# Side-chain replacements in an antibody against an EthD domain-containing protein

The antibody in this study covers a mostly helical surface on an EthD domain-containing protein from Dothideomycetidae fungi. Two stretches of the target lie side by side there, presenting hydrophobic side chains among charged and polar ones. Every structure and binding outcome below comes from computation, not experiment.

Target sequence: MTISTVLLPPPPPGSTPFDITYYLETHMPLVTNLFSPFGLVKWEVIQFSSPDGTAPAFVVQTILHWESEEGMERANASEAGKMLGKDIGNFGVTMPVRVGGEVVGEKRVG

Starting Fv: VH: EVQLVESGGGLVQPDGSLRLSCAVSGYTFGDYDFMNWIRQTPGKGLEWVASVLGTGFKNYNPSVKGRITISRDGSKNTFYLQMNSLRAEDTAVYYCAKNSFLDIGDFLDVWGQGTLVTVSS VL: DIQLTQSPSSLSASVGDRVTITCRASKSINGEYGNYLNWYQQKPGRAPKLLIYATSSLQSGVPSRFSGSGSGTDFTLTISSLQPEDFATYYCQQFSGLRGTFGQGTKVEIK

Folding the sequences together gives this model.
Amino acid sequence: MTISTVLLPPPPPGSTPFDITYYLETHMPLVTNLFSPFGLVKWEVIQFSSPDGTAPAFVVQTILHWESEEGMERANASEAGKMLGKDIGNFGVTMPVRVGGEVVGEKRVG
Amino acid sequence: EVQLVESGGGLVQPDGSLRLSCAVSGYTFGDYDFMNWIRQTPGKGLEWVASVLGTGFKNYNPSVKGRITISRDGSKNTFYLQMNSLRAEDTAVYYCAKNSFLDIGDFLDVWGQGTLVTVSS
Amino acid sequence: DIQLTQSPSSLSASVGDRVTITCRASKSINGEYGNYLNWYQQKPGRAPKLLIYATSSLQSGVPSRFSGSGSGTDFTLTISSLQPEDFATYYCQQFSGLRGTFGQGTKVEIK
Repeated sequence: MTISTVLLPPPPPGSTPFDITYYLETHMPLVTNLFSPFGLVKWEVIQFSSPDGTAPAFVVQTILHWESEEGMERANASEAGKMLGKDIGNFGVTMPVRVGGEVVGEKRVG
Repeated sequence: EVQLVESGGGLVQPDGSLRLSCAVSGYTFGDYDFMNWIRQTPGKGLEWVASVLGTGFKNYNPSVKGRITISRDGSKNTFYLQMNSLRAEDTAVYYCAKNSFLDIGDFLDVWGQGTLVTVSS
Repeated sequence: DIQLTQSPSSLSASVGDRVTITCRASKSINGEYGNYLNWYQQKPGRAPKLLIYATSSLQSGVPSRFSGSGSGTDFTLTISSLQPEDFATYYCQQFSGLRGTFGQGTKVEIK
């Protein structure tokens, strides 16, 4: 199972807040539409908070699950990837951090 | 030559419905092309209403979401704007216009001539 | 959404005048993401026509007296020597990916 993750830092102080509603209702459905032909299997969006209410290091993590590394690489290099990149301004002003990898260990406890 | 021709405008009563059509000729719509509906009134100027991507993805101005539906026919050369629960503020000239994501700037390069929708009591 | 505010809303000018129209965005239009500002001309009874795309690029067939510039939140359309056919309404426009917005327009009238 090939995984990519996108980490969204908080926007700079005084700038427009991250728009989680746009992200979930518009951006991620576009991701599904454009990336499913390349083997996107599922996505998960984690919204972070700090227990003490301070700003977390990242506001969101999006985990993408792919059938293959080859599909993921083709998707990210494609016109679909460019289109998704142009949409960043509609939900935040931060520069996303993107990494990919493989699951190299897991355990079900119990 | 690329042409976009709107039709289906007219006079309609409040809470009525109307379907606008945009016929495309001289161009084959690709996966990264958008068809857009833009409306124009003296009070609000030009306002983007909705778009549909060649892949079928649809996007709406929040002000019209739930009342307006954009679609494309199975032949892929006609696009529709279904408008329900029409209000006086929907009175406008409606244009269809295309852009290609592949073009730098996402500019609207081809426009139809527009079709007038009048909502009156 | 990015709100675009044009200034002035209207102006009167003579043939040969230099005309400057500004467009201010409510937040930065970031070319690093491939987002740019476009300019359109509209004459009465007609659809808008593209003049300038990607902030400063002149559309094919548009006279060189038109120019665009700007970055971030502040953008300008300039007509270096106004001609009789340039009396029209001008709009700025942007798409940031999926969301498109227009300025409210600037009407250029003959003095």

Numbering runs sequentially along each chain, with no antibody numbering scheme. Antibody residues are marked VH or VL, and unmarked residues belong to the target. Each mutant is built on and compared with the reference, the best design so far, which is initially the starting Fv.

## VH D106S

VH D106, in CDR-H3, forms a salt bridge with K86 on a target helix. The first mutant replaces it with serine.

Predicted affinity falls far below that of the reference, and no reliable bound structure emerges. Serine is polar but short and uncharged, so the lost charge pair is the likely cause. The reference stays.

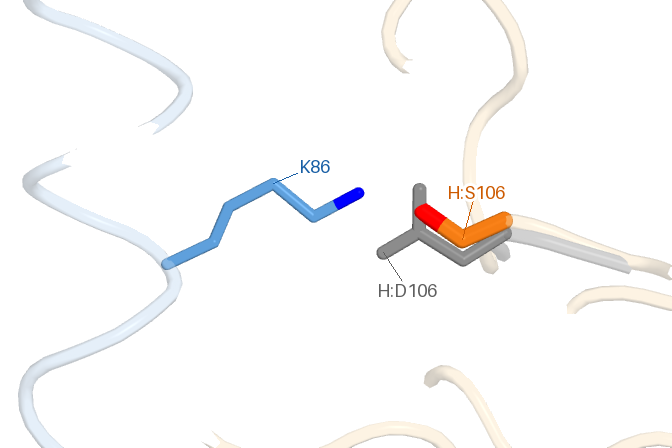
VH D106S near K86, with the mutant laid onto the reference pose, the old side chain in gray, the new one in orange and target residues in blue. These views use one predicted model apiece and draw its polar contacts as dashes; a bond that most other predictions lack is treated as absent in the text.

## VH D106G

Glycine now replaces the same aspartate, the partner of K86.

The computed verdict is strongly detrimental, again without a dependable pose. Glycine adds flexibility but offers the lysine no side chain to pair with, which fits a need for negative charge. The aspartate remains.

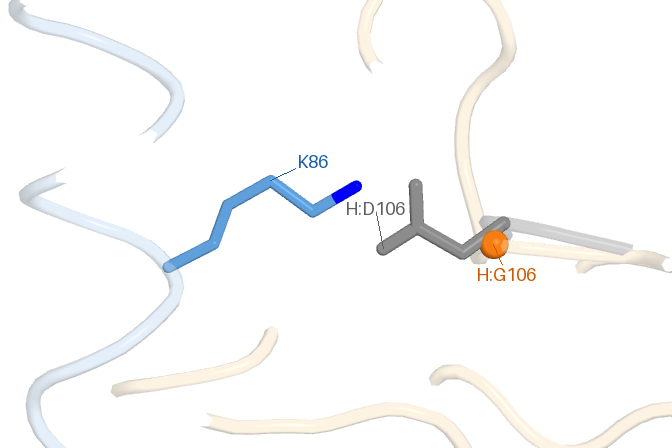
VH D106G and target K86, with the mutant laid onto the reference pose.

## VH D106R

This replacement puts a long, positive arginine where VH D106 pairs with K86.

The mutant is predicted to bind far worse and is set aside. Its placement is too uncertain to read contacts from. Arginine could repel K86, although the serine and glycine results suggest that losing the acid is damaging enough.

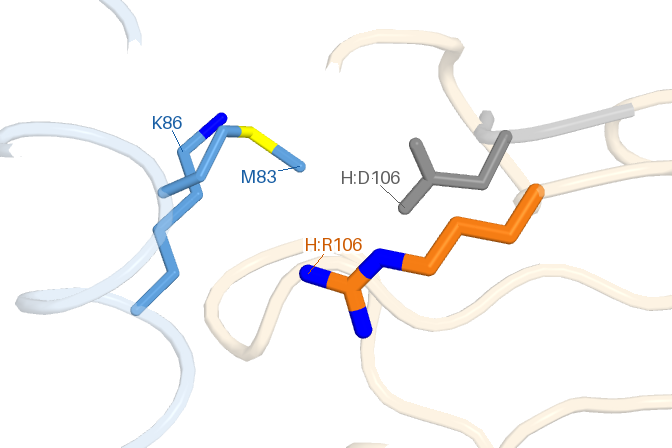
VH D106R with target M83 and K86.

## VH D31A with VL Y33G

VH D31, in CDR-H1, has no steady contact with the target. VL Y33, in CDR-L1, packs against I88 and hydrogen bonds to the backbone of T94. They become alanine and glycine, respectively.

With both applied, binding is expected to strengthen, and this mutant becomes the reference. VH A31 makes no steady contact either, and VL G33 only grazes K86. The contacts do not explain the gain. Removing the ring may let the loops settle differently, but neither replacement is tested alone, so neither can take the credit.

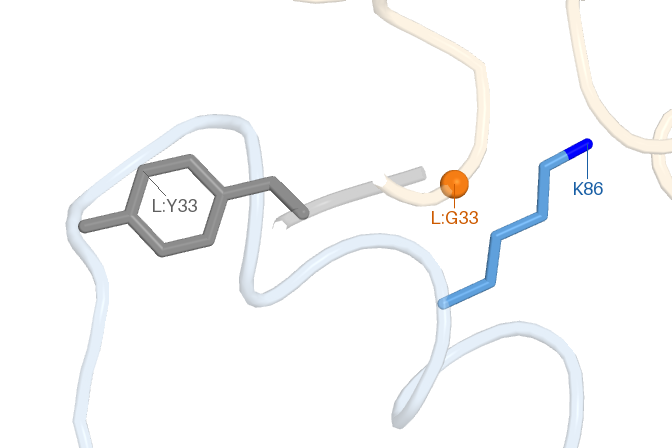
VL Y33G and target K86, with the previous binder laid onto the new pose.

## VL G97V

In the current reference, VL G97 of CDR-L3 makes a backbone hydrogen bond to N90. Valine adds a branched, nonpolar side chain.

Predicted affinity shows no real departure from the reference, which is retained. The valine packs against M83, K86 and D87, and the pose shifts. VH F101 gains contact with K82, VL S96 a backbone hydrogen bond to N90, and VL L98 contact with L30. Meanwhile, VH T55 leaves L34 and VH F101 loses its backbone hydrogen bond to K86. Gains and losses appear to cancel.

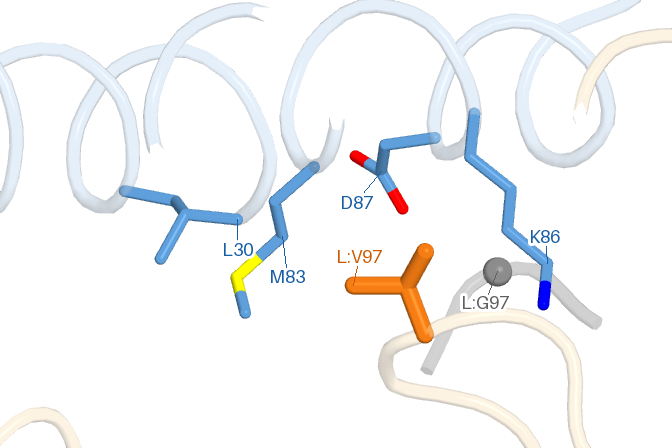
VL G97V with target L30, M83, K86 and D87, the previous binder laid onto the new pose.

## VH F57V with VL G33F

VH F57, in CDR-H2, rests on P29, L30 and N33, while VL G33 just brushes K86. This mutant shrinks the first to valine and enlarges the second to phenylalanine.

The pair is computed to be highly detrimental and is discarded. No trustworthy pose is found. Valine may leave the helix surface uncovered, or the new ring may crowd CDR-L1, and this mutant cannot separate the two possibilities.

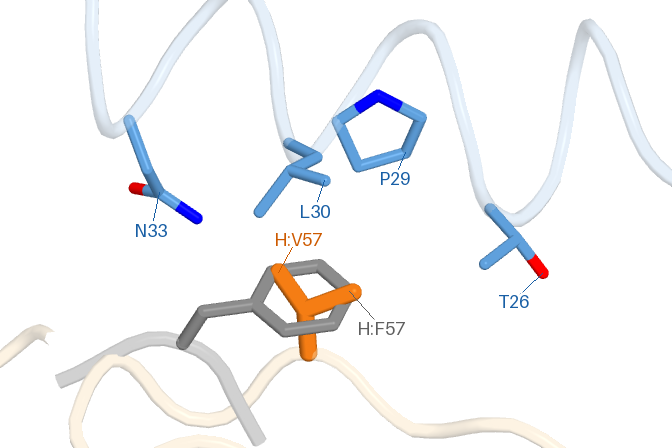
VH F57V with target T26, P29, L30 and N33.

## VH T55Y

VH T55, in CDR-H2, hydrogen bonds to N33 through both backbone and side chain, and packs against L34. Its replacement is tyrosine.

The mutant is predicted to bind much more weakly, so threonine stays. The tyrosine finds no steady contact, although VH L53 now reaches L34. Both side chains carry a hydroxyl, but tyrosine holds it at the far end of a ring, probably too far out for the close fit with N33.

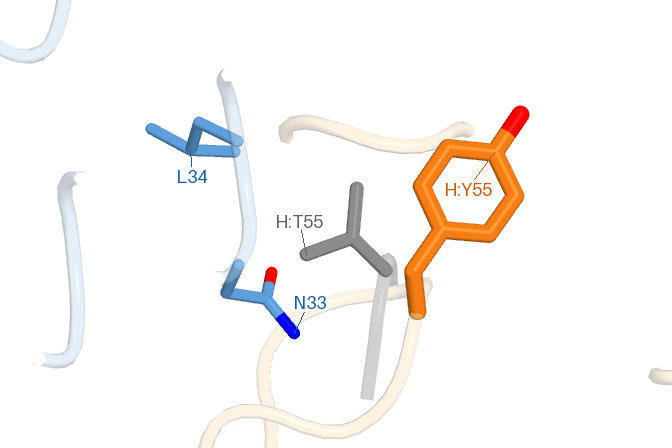
VH T55Y with target N33 and L34.

## VH F57L

Here the phenylalanine covering P29, L30 and N33 becomes leucine, with no accompanying replacement.

Binding is expected to weaken sharply, and the reference stands. Leucine touches only L30, and VH T55 loses contact with L34. Hydrophobicity alone seems insufficient: a broad, flat ring can span neighboring helical turns in a way that leucine does not. The same shortfall may have affected the valine mutant.

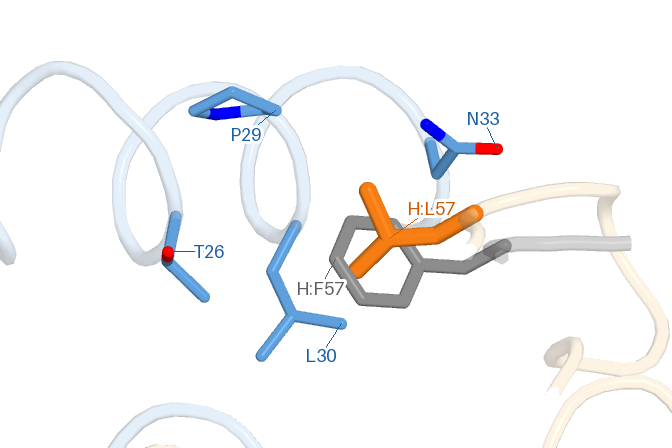
VH F57L with target T26, P29, L30 and N33.

## VL G97K

Lysine now replaces VL G97, whose contact is the backbone hydrogen bond to N90.

Predicted affinity improves, making this mutant the new reference. The lysine keeps that bond, packs against Y22 and N90, and forms a salt bridge with D19 in a target loop. Its hydrocarbon stem supplies packing while its charged tip reaches an acid. Valine has neither the length nor the charge, which may be why it brought no net gain.

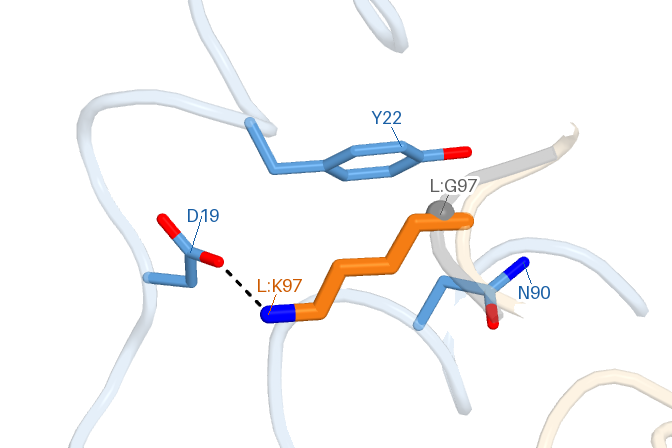
VL G97K with target D19, Y22 and N90.

## VL L98N

The next residue in CDR-L3, VL L98, lightly touches Y22, T26, L30, D87 and N90. It becomes asparagine, similar in size but polar.

The computed verdict is detrimental, and leucine is kept. Asparagine does form hydrogen bonds with Y22 and D87. An amide must shed water to enter an interface, however, and these bonds may not repay that cost in a partly hydrophobic site.

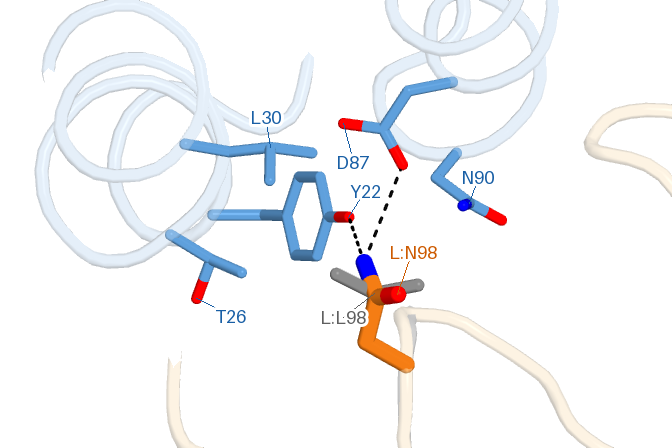
VL L98N with target Y22, T26, L30, D87 and N90.

## VL E32L

VL E32, in CDR-L1, lies against G89. Leucine removes its charge and adds nonpolar surface.

The mutant is predicted to bind about as well as the reference and is not adopted. Leucine keeps the G89 contact and adds V93. Neither the charge nor this extra packing seems to matter much.

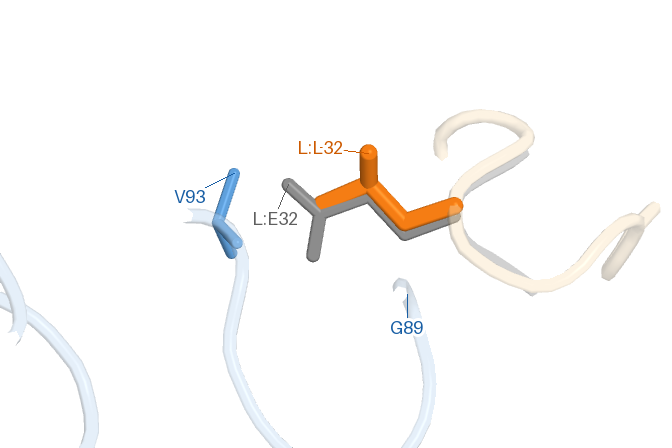
VL E32L with target G89 and V93.

## VH Y32P

VH Y32, in CDR-H1, packs against L34, E79, A80 and M83 and hydrogen bonds to the backbone of A80. Proline replaces it.

Binding is expected to strengthen, and the mutant takes over as the reference. Proline touches only E79, but in CDR-H3, VH F101 gains contact with D87 and VH L102 with K82. Proline may steady CDR-H1, or removing the large ring may let CDR-H3 sit closer to the helix. A residue with many contacts can still be worth replacing.

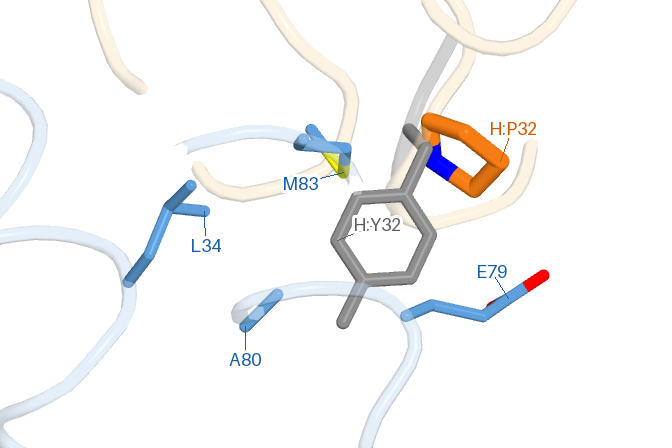
VH Y32P with target L34, E79, A80 and M83.

## VH N99S with VL G31E

Neither VH N99 in CDR-H3 nor VL G31 in CDR-L1 touches the target steadily. They become serine and glutamate, respectively.

Predicted affinity stays level with the reference, so neither is carried forward. The new residues also lack steady contacts, and the added charge apparently finds no partner.

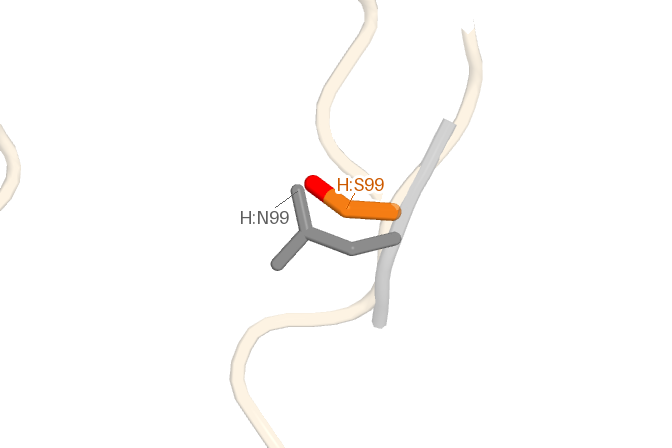
VH N99S, with no target residue near enough to draw.

## VH N99S

The same serine replacement is now made alone, at a position without steady target contact.

It is computed to be inconsequential, and the reference is unchanged. Serine stays clear of the target, while VH F101 picks up contact with L30 to no evident benefit. This also suggests that VL G31E had little effect in the pair.

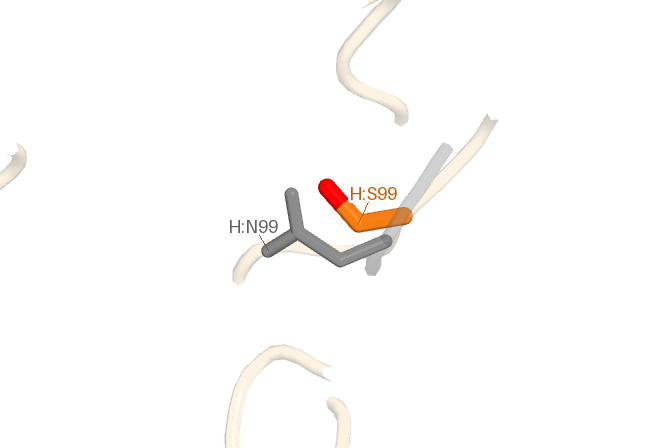
VH N99S as a single replacement, with no target residue within drawing range.

## VH S100N

VH S100, also in CDR-H3, has no steady target contact. Asparagine gives it a somewhat larger polar side chain.

The mutant is predicted to bind about equally well, and serine is retained. Asparagine finds no partner on the target either. Belonging to a central binding loop evidently does not make every side chain part of the interface.

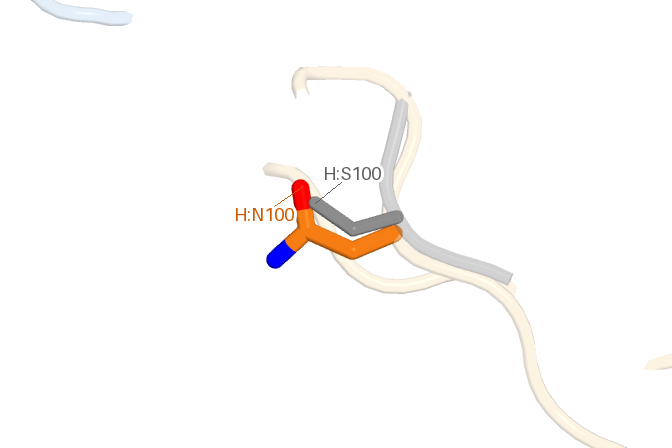
VH S100N, with no target residue close enough to show.

## VH G56R with VL E32L

VH G56 sits between VH T55 and VH F57 and skims N33, while VL E32 lies against G89. They become arginine and leucine, respectively.

Binding is expected to weaken greatly, and both are dropped. Arginine only brushes N33 and S36, and leucine keeps the G89 contact. VH T55 loses its hydrogen bonds to N33, and VH P32 leaves E79. Because VL E32L was neutral on an earlier reference, suspicion falls on the arginine, which may distort a turn that relies on glycine. It is not tested alone, however.

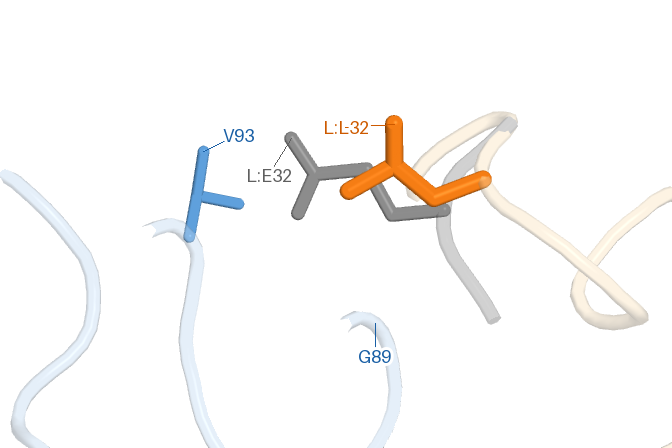
VL E32L in the double mutant, with target G89 and V93.

## VH D106E

Glutamate lengthens VH D106, the salt-bridge partner of K86, by one methylene group.

Predicted affinity is essentially that of the reference, which stays. The salt bridge survives, although VH D103 loses a backbone hydrogen bond to K86. Together with serine, glycine and arginine, tested on the starting Fv, this suggests that negative charge matters more here than exact length.

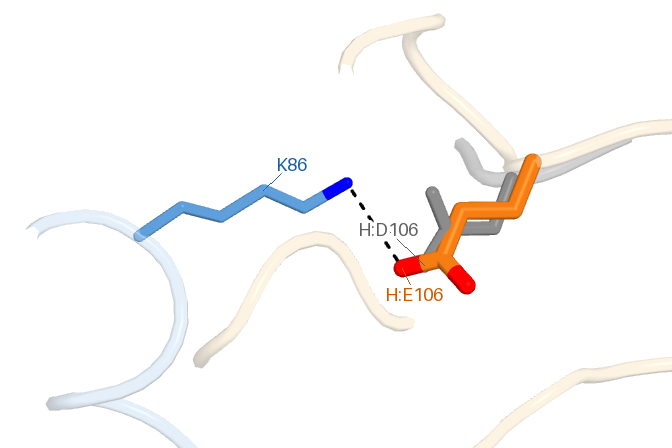
VH D106E with target K86.

## The resulting design

The best design carries VH D31A, VH Y32P, VL Y33G and VL G97K. It is predicted to bind far better than the starting Fv, with a confidently modelled interface.

Final Fv: VH: EVQLVESGGGLVQPDGSLRLSCAVSGYTFGAPDFMNWIRQTPGKGLEWVASVLGTGFKNYNPSVKGRITISRDGSKNTFYLQMNSLRAEDTAVYYCAKNSFLDIGDFLDVWGQGTLVTVSS VL: DIQLTQSPSSLSASVGDRVTITCRASKSINGEGGNYLNWYQQKPGRAPKLLIYATSSLQSGVPSRFSGSGSGTDFTLTISSLQPEDFATYYCQQFSKLRGTFGQGTKVEIK

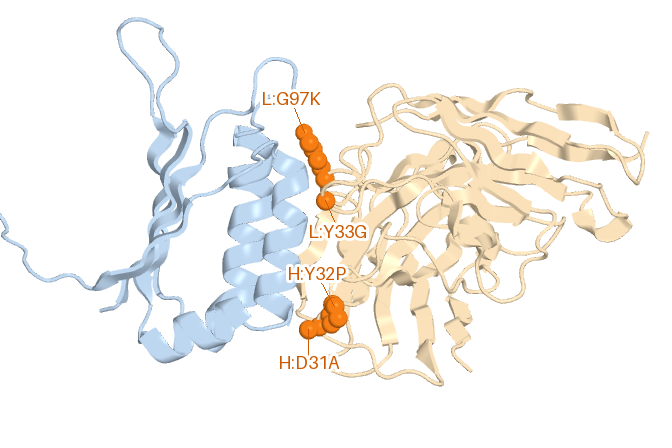
The whole final complex, with the target in pale blue, the binder in pale orange and side chains that differ from the start as orange spheres.

## What this target wants from a binder

The predictions favor an acid, either aspartate or glutamate, at VH 106 opposite K86. Nearby, VH L53, VH F101 and VH L102 cover M83 and its neighbors with hydrophobic side chains, though these positions are never varied. On the stretch from P29 to L34, the models prefer an aromatic ring at VH 57 and a compact hydrogen-bonding threonine at VH 55. Glycine is the safer choice between them.

In CDR-L3, the predictions favor a long, positive lysine at VL 97, reaching past Y22 to D19, and a nonpolar leucine at VL 98. Proline is preferred to tyrosine at VH 32, while alanine at VH 31 and glycine at VL 33 are supported only as a pair. The replacements tried at VH 99, VH 100, VL 31 and VL 32 appear to matter little.

The changes to avoid, according to these models, are removing the acid facing K86, shrinking the ring over P29 and L30, adding bulk beside N33, and trading the leucine at VL 98 for a polar amide.